# Mutating a minibinder against a BadM/Rrf2 family regulator

The target is a BadM/Rrf2 family transcriptional regulator from Alphaproteobacteria.

Target sequence: MSSNNVQFSVAVHIMQVLCVHSDKRVVSSLITESVNTDAGTVRTVLSKLAKAGLVLTTRGRGGSSALARPADQISLLDIYHAVTSQTVFLIHTHPVEQDCIVSTHHKQTLCSVLADCQRTFEASLSDRKLADVVGPMRLGGG

Starting minibinder: SNEMEELLNKLLKRAREIYEENGGGDYFDVWEDVLDEYPEIDDPDFQNEFYRRVKKLVRELEAQQ

Computed backbone of the complex, before any changes:
């Protein structure tokens, strides 16, 4: 539940590190030190980003992590989808009471509303690029 | 705890082998490579202690070179 929300923030943080240091490759331990959390969390999120094609990683001598695409071509929605597969709201699946007109129509009537909300939420994330959330860091924030 | 230390020492020996076989590497990656070989070791507290030990080991190995 709440871990999915934290993983998005961790994922964005990792992507920001790679964007800020795009002139060089970054080792995994530097990422872990920047996020300042347990290595297991970074391992999980980094794996998801790599599977989604957002990060390229290599291990061993000379290994590093880097963005797979330019930061202005990676949306916050891309990052969100890398770390979650669920919609914001789920409709309950309790049995339908066939003699109740509300019970028999609840899912149908709510489904379109929640789909519209999800679409608006995803559109908002799609309109924002990774490059948009690192600009202050390049201007002296670090 | 004695059994935990014995397991940690076994895994650290493996971590050293991987580091040497690769001719170096980041300590996060060495830690991850060992855990990939031992998927049955999924306790987060153990994995975190092992991470600390691998970090120390690799830093010592880097200092020798």
């Amino acid at each position: 539940m709440s871990s999915n929300n934290v993983q998005f923030s961790v994922a964005v943080h990792i992507m920001q590190v790679l964007c800020v240091h795009s002139d060089k490759r970054v080792v995994s331990s530097l990422i872990t030190e920047s996020v300042n959390t347990d290595a297991g969390t970074v391992r999980t999120v980094l794996s998801k980003l790599a599977k989604a094609g957002l990060v390229l990683t290599t291990r061993g001598r000379g290994g590093s992590s880097a963005l797979a695409r330019p930061a202005d071509q990676i949306s916050l929605l891309d990052i969100y989808h890398a770390v979650t597969s669920q919609t914001v709201f789920l409709i309950h699946t309790h049995p339908v009471e066939q003699d109740c007109i509300v019970s028999t129509h609840h899912k149908q009537t709510l489904c379109s509303v929640l789909a519209d909300c999800q679409r608006t939420f995803e559109a908002s994330l799609s309109d924002r690029k990774l490059a948009d959330v690192v600009g202050p860091m390049r201007l002296g924030g670090g | 705890s004695n059994e935990m230390e014995e397991l940690l020492n076994k895994l650290l020996k493996r971590a050293r082998e991987i580091y040497e076989e690769n001719g170096g590497g980041d300590y996060f990656d060495v830690w991850e490579d060992v855990l990939d070989e031992y998927p049955e070791i999924d306790d987060p507290d153990f994995q975190n202690e092992f991470y600390r030990r691998v970090k120390k080991l690799v830093r010592e190995l880097e200092a020798q070179q």

All structures and outcomes here are computed predictions, and real binding may differ.

## Mutant 1

Leu35 to Phe, in the binder's second helix, left the predicted hold on the target looser than that of the starting design. Leucine had packed against target Arg43, whereas phenylalanine only grazed it. A rigid ring probably could not settle against the arginine's aliphatic stem as the branched chain had. The starting design remained the incumbent.

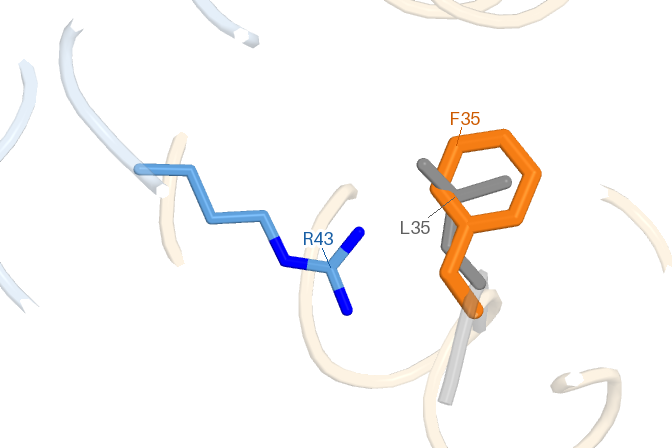
Leu35 to Phe beside target Arg43, with the old side chain gray, the new one orange and the target's residues blue. These views use one predicted model apiece and draw its polar contacts as dashes; the discussion ignores those that don't recur across predictions.

## Mutant 2

With Asp29 to Val and Glu32 to Asp, both in the second helix, the binder was predicted to bind much less readily. Valine lay against target Arg59 and Gly63 but could not replace the aspartate's hydrogen bond to target Ser28. The shorter Asp32 kept the salt bridges to target Arg43 and Arg59, though it no longer packed on Arg59. Binder Phe28 also traded contact with target Thr32 for Leu46. The lost hydrogen bond was a plausible culprit, but the mutations could not be separated.

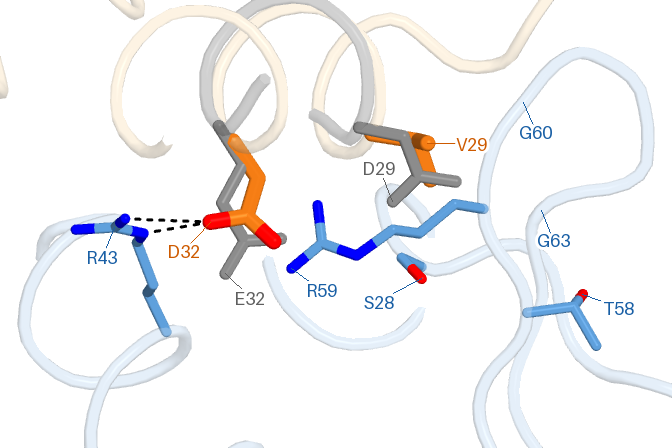
Asp29 to Val and Glu32 to Asp, with target Ser28, Arg43, Arg59 and Gly63.

## Mutant 3

The Asp26 to Asn variant was a far weaker binder than the incumbent in the model. Asp26, in the loop leading into the binder's second helix, had rested against target Val27 and Ser29 and hydrogen-bonded to the backbone and side chain of that serine. With asparagine, no reliable complex emerged. Since the residues are almost the same size, I suspect the site depended on the carboxylate, a stronger hydrogen-bond acceptor than an amide.

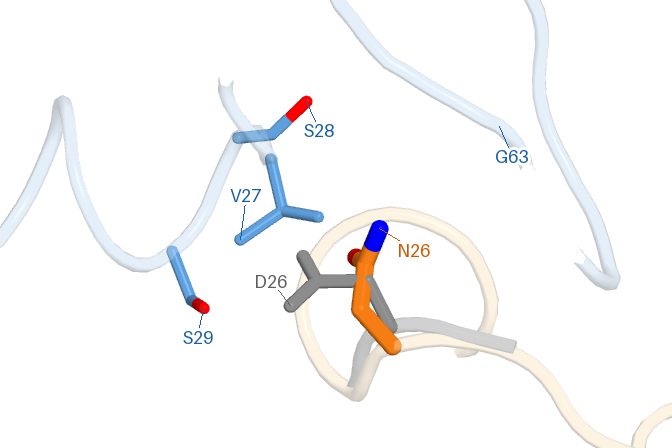
Asp26 to Asn, superposed on the incumbent's pose, with target Val27, Ser28 and Ser29.

## Mutant 4

Gly25 to Met together with Asp29 to Val yielded a much looser predicted binder. Gly25, in the binder's loop, had only skimmed target Gly60 and Arg61, while Asp29 had hydrogen-bonded to target Ser28. The model could not place this mutant with confidence, so there were no new contacts to interpret. Valine necessarily removed the side-chain hydrogen bond, but the methionine's share in the result was unknown.

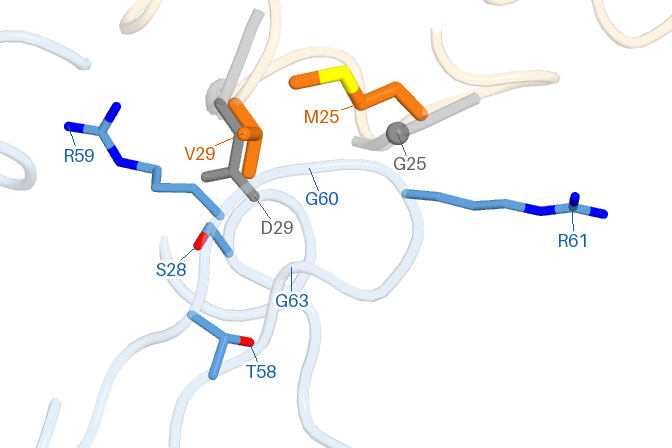
Gly25 to Met and Asp29 to Val, with target Ser28, Arg59, Gly60 and Arg61.

## Mutant 5

Asp33 to Glu, in the binder's second helix, left the expected grip about as it was. The aspartate had formed a salt bridge with target Arg59, and the longer glutamate simply packed against that arginine. Either the packing compensated or the ion pair had contributed little. The incumbent kept Asp33.

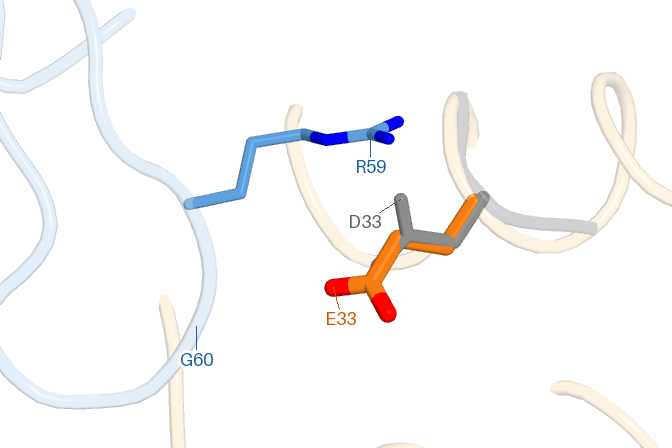
Asp33 to Glu near target Arg59 and Gly60.

## Mutant 6

Carrying Asp26 to Glu and Tyr51 to Trp, the binder was predicted to engage the target far less readily. No dependable pose was found. Glutamate preserved the charge but lengthened the side chain that had bonded to target Ser29, and tryptophan added bulk where Tyr51, in the third helix, had leaned on target Ala39. Either could have spoiled the fit.

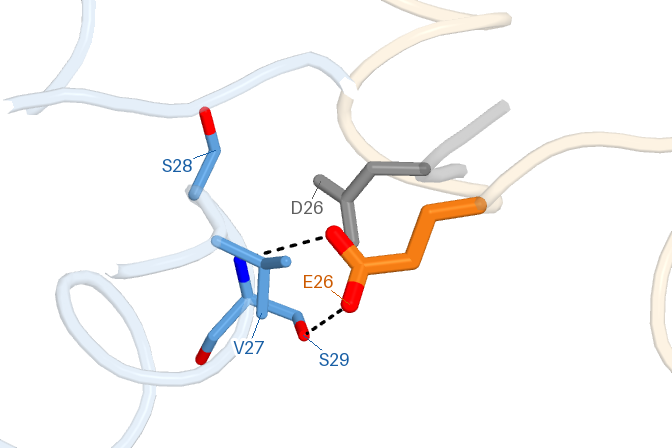
Asp26 to Glu, with target Val27, Ser28 and Ser29.

## Mutant 7

The variant combining Asp29 to Val with Trp31 to Phe was a weaker predicted binder than the incumbent. Valine again touched target Arg59 and Gly63 and gave up the bond to Ser28. Phe31, in the second helix, kept the tryptophan's contacts with target Ala39 and Arg43 and added Gly40. Elsewhere, binder Asn48 gained a hydrogen bond to target Asp38, while binder Glu32 lost its salt bridge to Arg43. Every mutant with Val29 had now fared poorly, which cast suspicion on the valine, although it was never tested alone.

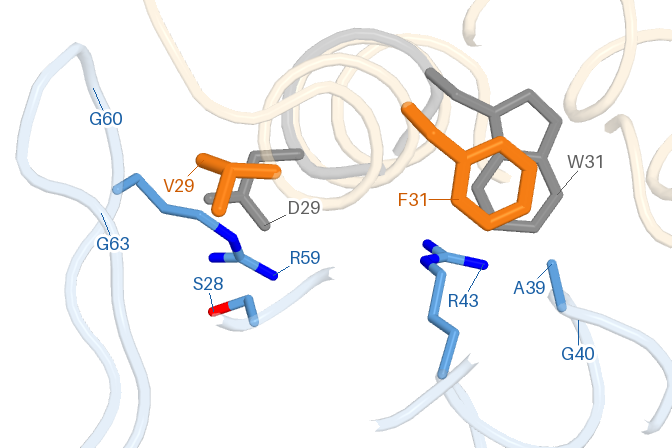
Asp29 to Val and Trp31 to Phe, with target Ser28, Ala39, Gly40, Arg43 and Arg59.

## Mutant 8

Gly24 to Ile and Tyr27 to Lys, applied together, gave a much looser binder in the prediction, with no trustworthy pose. Tyr27, at the start of the second helix, had packed on target Ser29 and hydrogen-bonded to target Glu33. Lysine might in principle pair with that glutamate, but it has no flat ring to lay against the serine. Gly24 had hardly touched the target, though a β-branched isoleucine could have strained the binder's loop.

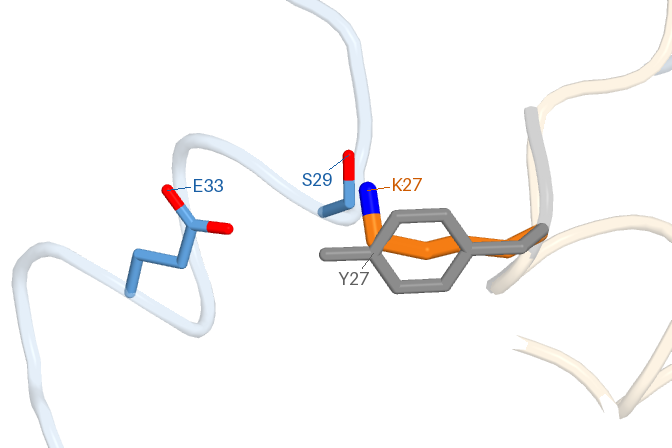
Tyr27 to Lys, overlaid on the incumbent's pose, with target Ser29 and Glu33.

## Mutant 9

Gly25 to Met, on its own, tightened the predicted hold on the target. Where glycine had merely brushed target Gly60 and Arg61, methionine packed onto Gly60. A glycine leaves its backbone exposed, and a flexible, nonpolar side chain seemed well suited to covering it. This also pointed to Val29, or the combination, as the trouble in mutant 4. The Met25 design became the incumbent.

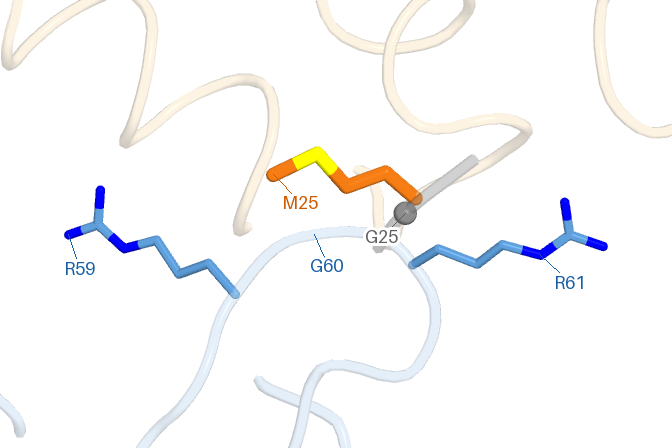
Gly25 to Met beside target Arg59, Gly60 and Arg61.

## Mutant 10

With Asn22 to Arg and Tyr51 to Asn, the binder was expected to bind much less readily than the new incumbent. Asn22, in the first helix, had packed on target Gly60, but arginine made only glancing contact there, perhaps repelled by the flanking target Arg59 and Arg61. Asn51 still touched target Ala39. Further off, binder Tyr27 and Lys55 lost their polar links to target Glu33, and binder Phe28 came away from target Ser29. The damage was too dispersed to assign to either mutation.

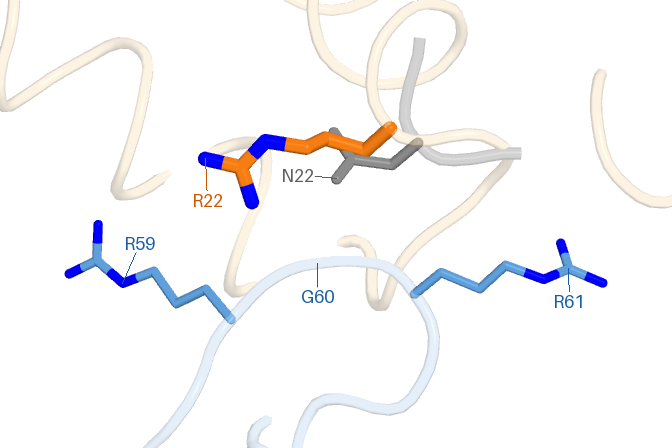
Asn22 to Arg, with target Arg59, Gly60 and Arg61.

## Mutant 11

The Asp26 to Ile variant was a far weaker binder by prediction. Isoleucine could not hydrogen-bond to target Ser29 and found no stable contact of its own. The whole pose shifted: binder Tyr27 left target Ser29 and Glu33 for Gly60 and Arg61, and binder Met25 slid from Gly60 to Arg61. This suggested that Asp26 had been holding the loop in register.

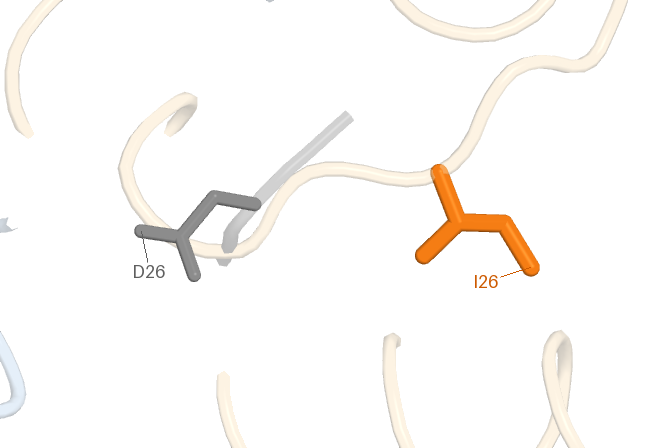
Asp26 to Ile, with the earlier binder laid onto the mutant's pose and no target residue near enough to draw.

## Mutant 12

Asp33 to Glu, now applied to the Met25 design, yielded a binder roughly equivalent to the incumbent in predicted affinity. This time the glutamate lost the salt bridge to target Arg59 without making any persistent contact in return. That favored the reading that this ion pair mattered little. Asp33 was again retained.

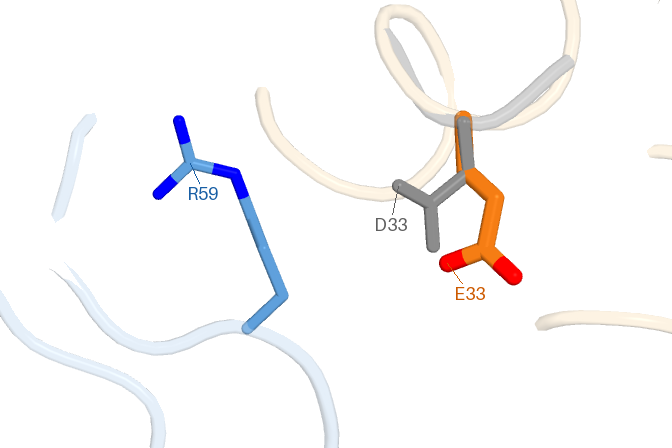
Asp33 to Glu, with target Arg59.

## Mutant 13

Met25 to Asn loosened the binder's computed hold. Asparagine still packed on target Gly60, so the contacts alone did not explain the difference. My inference is that a short, polar amide covered the backbone less effectively than methionine and cost more to strip of water.

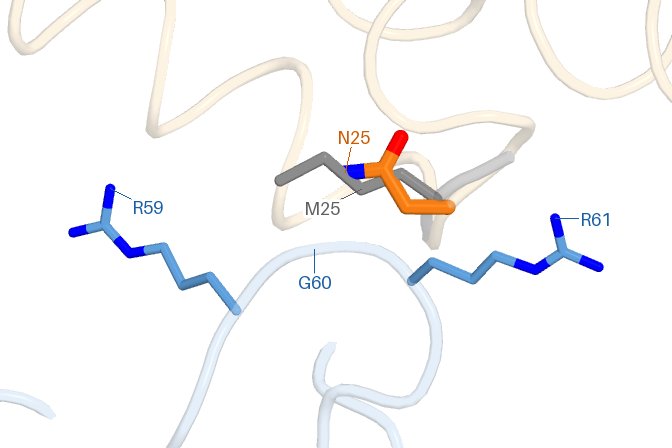
Met25 to Asn beside target Arg59, Gly60 and Arg61.

## Mutant 14

After Asp26 to Ser, the binder was predicted to bind far less readily, and the model settled on no convincing arrangement. A serine hydroxyl can form hydrogen bonds, but it is short and uncharged, and probably could not engage target Ser29 as the carboxylate had. Polarity alone did not appear sufficient here.

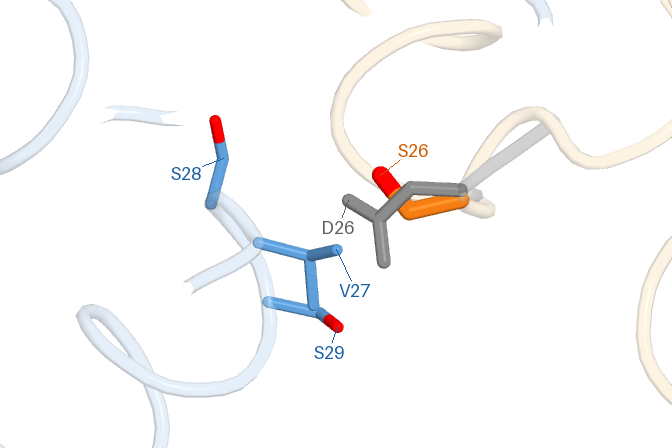
Asp26 to Ser, superposed on the incumbent's pose, with target Val27, Ser28 and Ser29.

## Mutant 15

The Asp29 to Glu variant was a much weaker predicted binder than the incumbent. Glutamate kept the hydrogen bond to target Ser28 and even added packing on Ser28 and Arg59, while binder Lys55 lost its salt bridge to target Glu33. These changes hardly accounted for so large a drop. Possibly the extra methylene could be accommodated only with strain, which would make length as important here as the hydrogen bond.

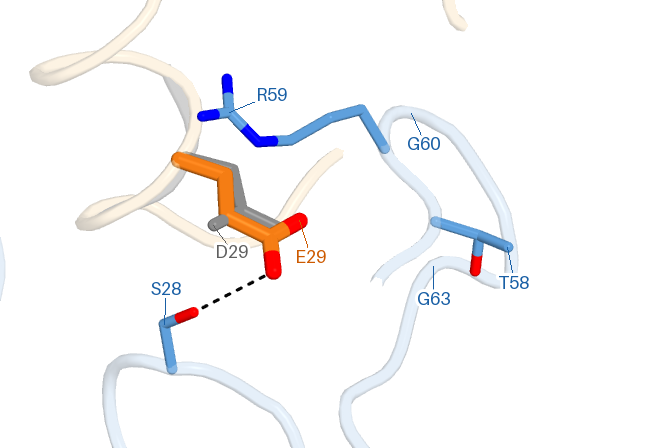
Asp29 to Glu, with target Ser28, Thr58, Arg59 and Gly63.

## Mutant 16

Asp29 to Trp produced a far looser binder in the model, which could not dock it with any certainty. The indole removed the carboxylate that had bonded to target Ser28 and was probably too large for the space between Ser28 and Arg59. As with glutamate and valine, the result was consistent with a site that preferred a short acid.

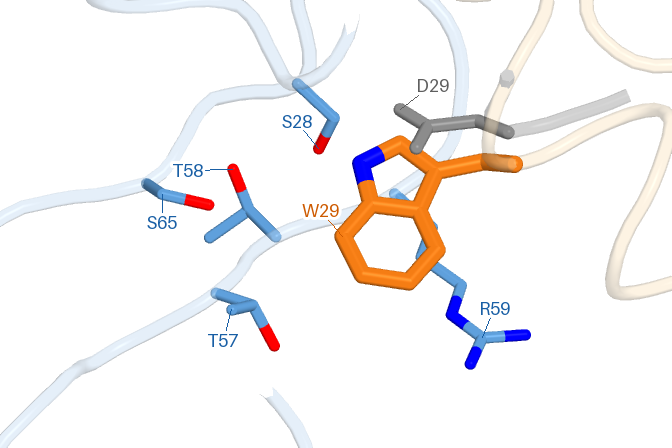
Asp29 to Trp, with target Ser28, Thr57, Thr58, Arg59 and Ser65.

## Mutant 17

Glu32 to Ser made the predicted hold on the target tighter. Glutamate had packed against target Arg43 and Arg59 and formed salt bridges with them, whereas serine only hydrogen-bonded to Arg43. The contacts offered no obvious reason for a gain. Binder Asp29, Asp33 and Asp36 lay along the same helix, so removing an acid may have eased crowding of like charges, which the aspartate of mutant 2 would have retained. This design, with Met25 and Ser32, became the incumbent.

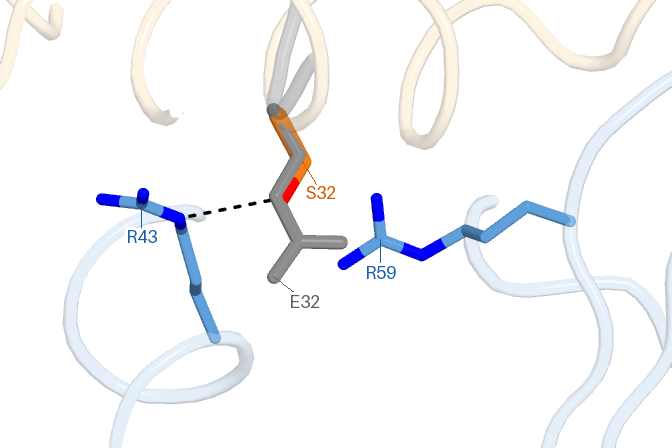
Glu32 to Ser, with target Arg43 and Arg59.

## Mutant 18

With Trp31 to Phe and Tyr51 to His, the binder was predicted to bind more readily. The smaller rings kept their partners, Phe31 against target Ala39 and Arg43, and His51 against Ala39. Binder Asn48, in the third helix, now packed on target Asp38 and hydrogen-bonded to it, while binder Ser32 exchanged its hydrogen bond to Arg43 for packing. Less bulk may have let the third helix approach the target. The Asn48 bond had also accompanied Phe31 in mutant 7, but neither mutation was tested alone, and both passed into the incumbent.

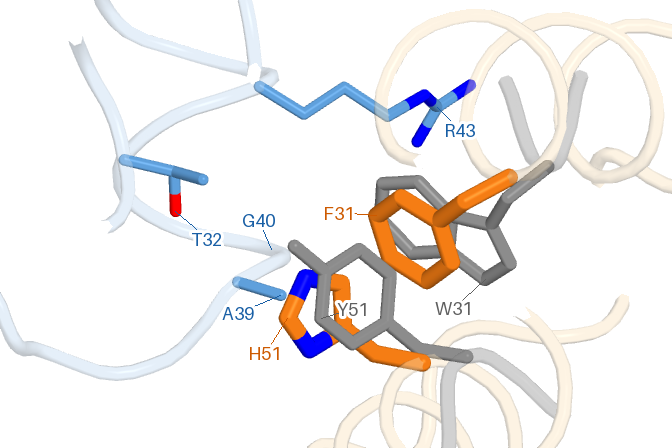
Trp31 to Phe and Tyr51 to His, with target Thr32, Ala39, Gly40 and Arg43.

## Mutant 19

The variant with Asp26 to Glu and Tyr27 to Val was a weaker predicted binder than the incumbent. Glutamate preserved the hydrogen bonding to target Ser29 and the contact with Val27, though it no longer packed on the serine. Valine made no lasting contact, forfeiting the tyrosine's hold on target Ser29 and Glu33. Binder Phe28 and Phe31 picked up target Leu46 and Gly40, respectively, but the Asn48 bond to target Asp38 disappeared. The surviving bonds at position 26 supported a role for the carboxylate, without showing that its extra length was harmless.

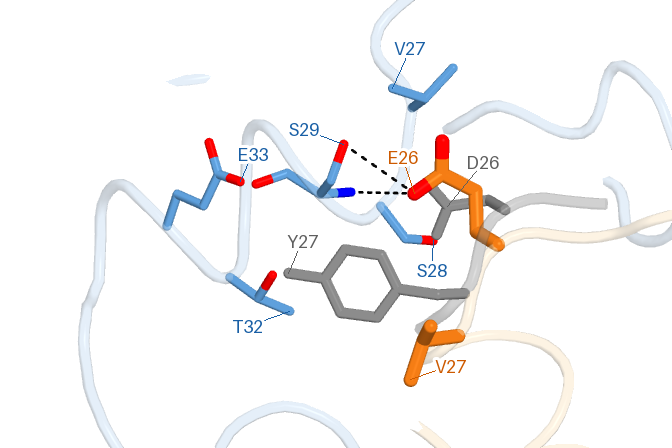
Asp26 to Glu and Tyr27 to Val, with target Val27, Ser29 and Glu33.

## What this target wants from a binder

The best design was mutant 18, which carried Gly25 to Met, Trp31 to Phe, Glu32 to Ser and Tyr51 to His. It had a confidently modelled interface and was predicted to bind far better than the starting design.

Final minibinder: SNEMEELLNKLLKRAREIYEENGGMDYFDVFSDVLDEYPEIDDPDFQNEFHRRVKKLVRELEAQQ

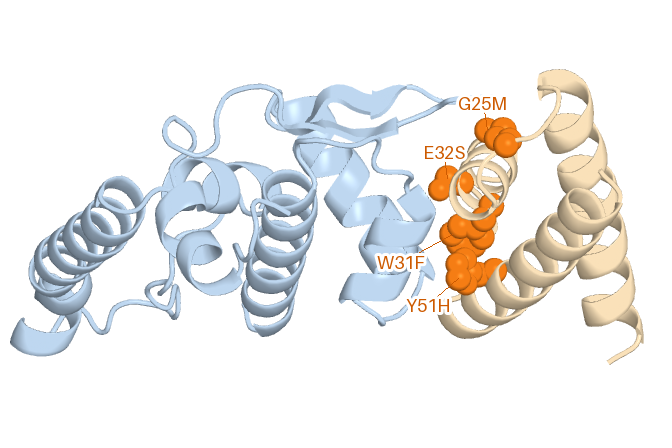
The final complex, with the target pale blue, the binder pale orange and the side chains that differ from the start as orange spheres.

The predictions favored short carboxylates at binder positions 26 and 29, facing target Ser29 and Ser28, respectively. Every mutant that altered either aspartate did worse. Between them, binder Tyr27 linked target Ser29 and Glu33, and was replaced only in unsuccessful paired mutations. Binder Phe28, never mutated, spread across target Ser28, Ser29, Thr32, Ala39, Val42 and Arg43.

Around this core, the model preferred methionine at binder position 25 over target Gly60, and a small serine at 32 and leucine at 35 against target Arg43. It favored the smaller rings Phe31 and His51, as a pair, over target Ala39, with binder Asn48 reaching target Asp38. Binder position 33 accepted either acid.

The predictions argued against neutralizing Asp26, enlarging Asp29 or putting phenylalanine at 35, and, less certainly, against an arginine at binder position 22 beside the target's basic loop. They also cautioned against maximizing salt bridges, since giving up those of binder Glu32 improved the computed binding.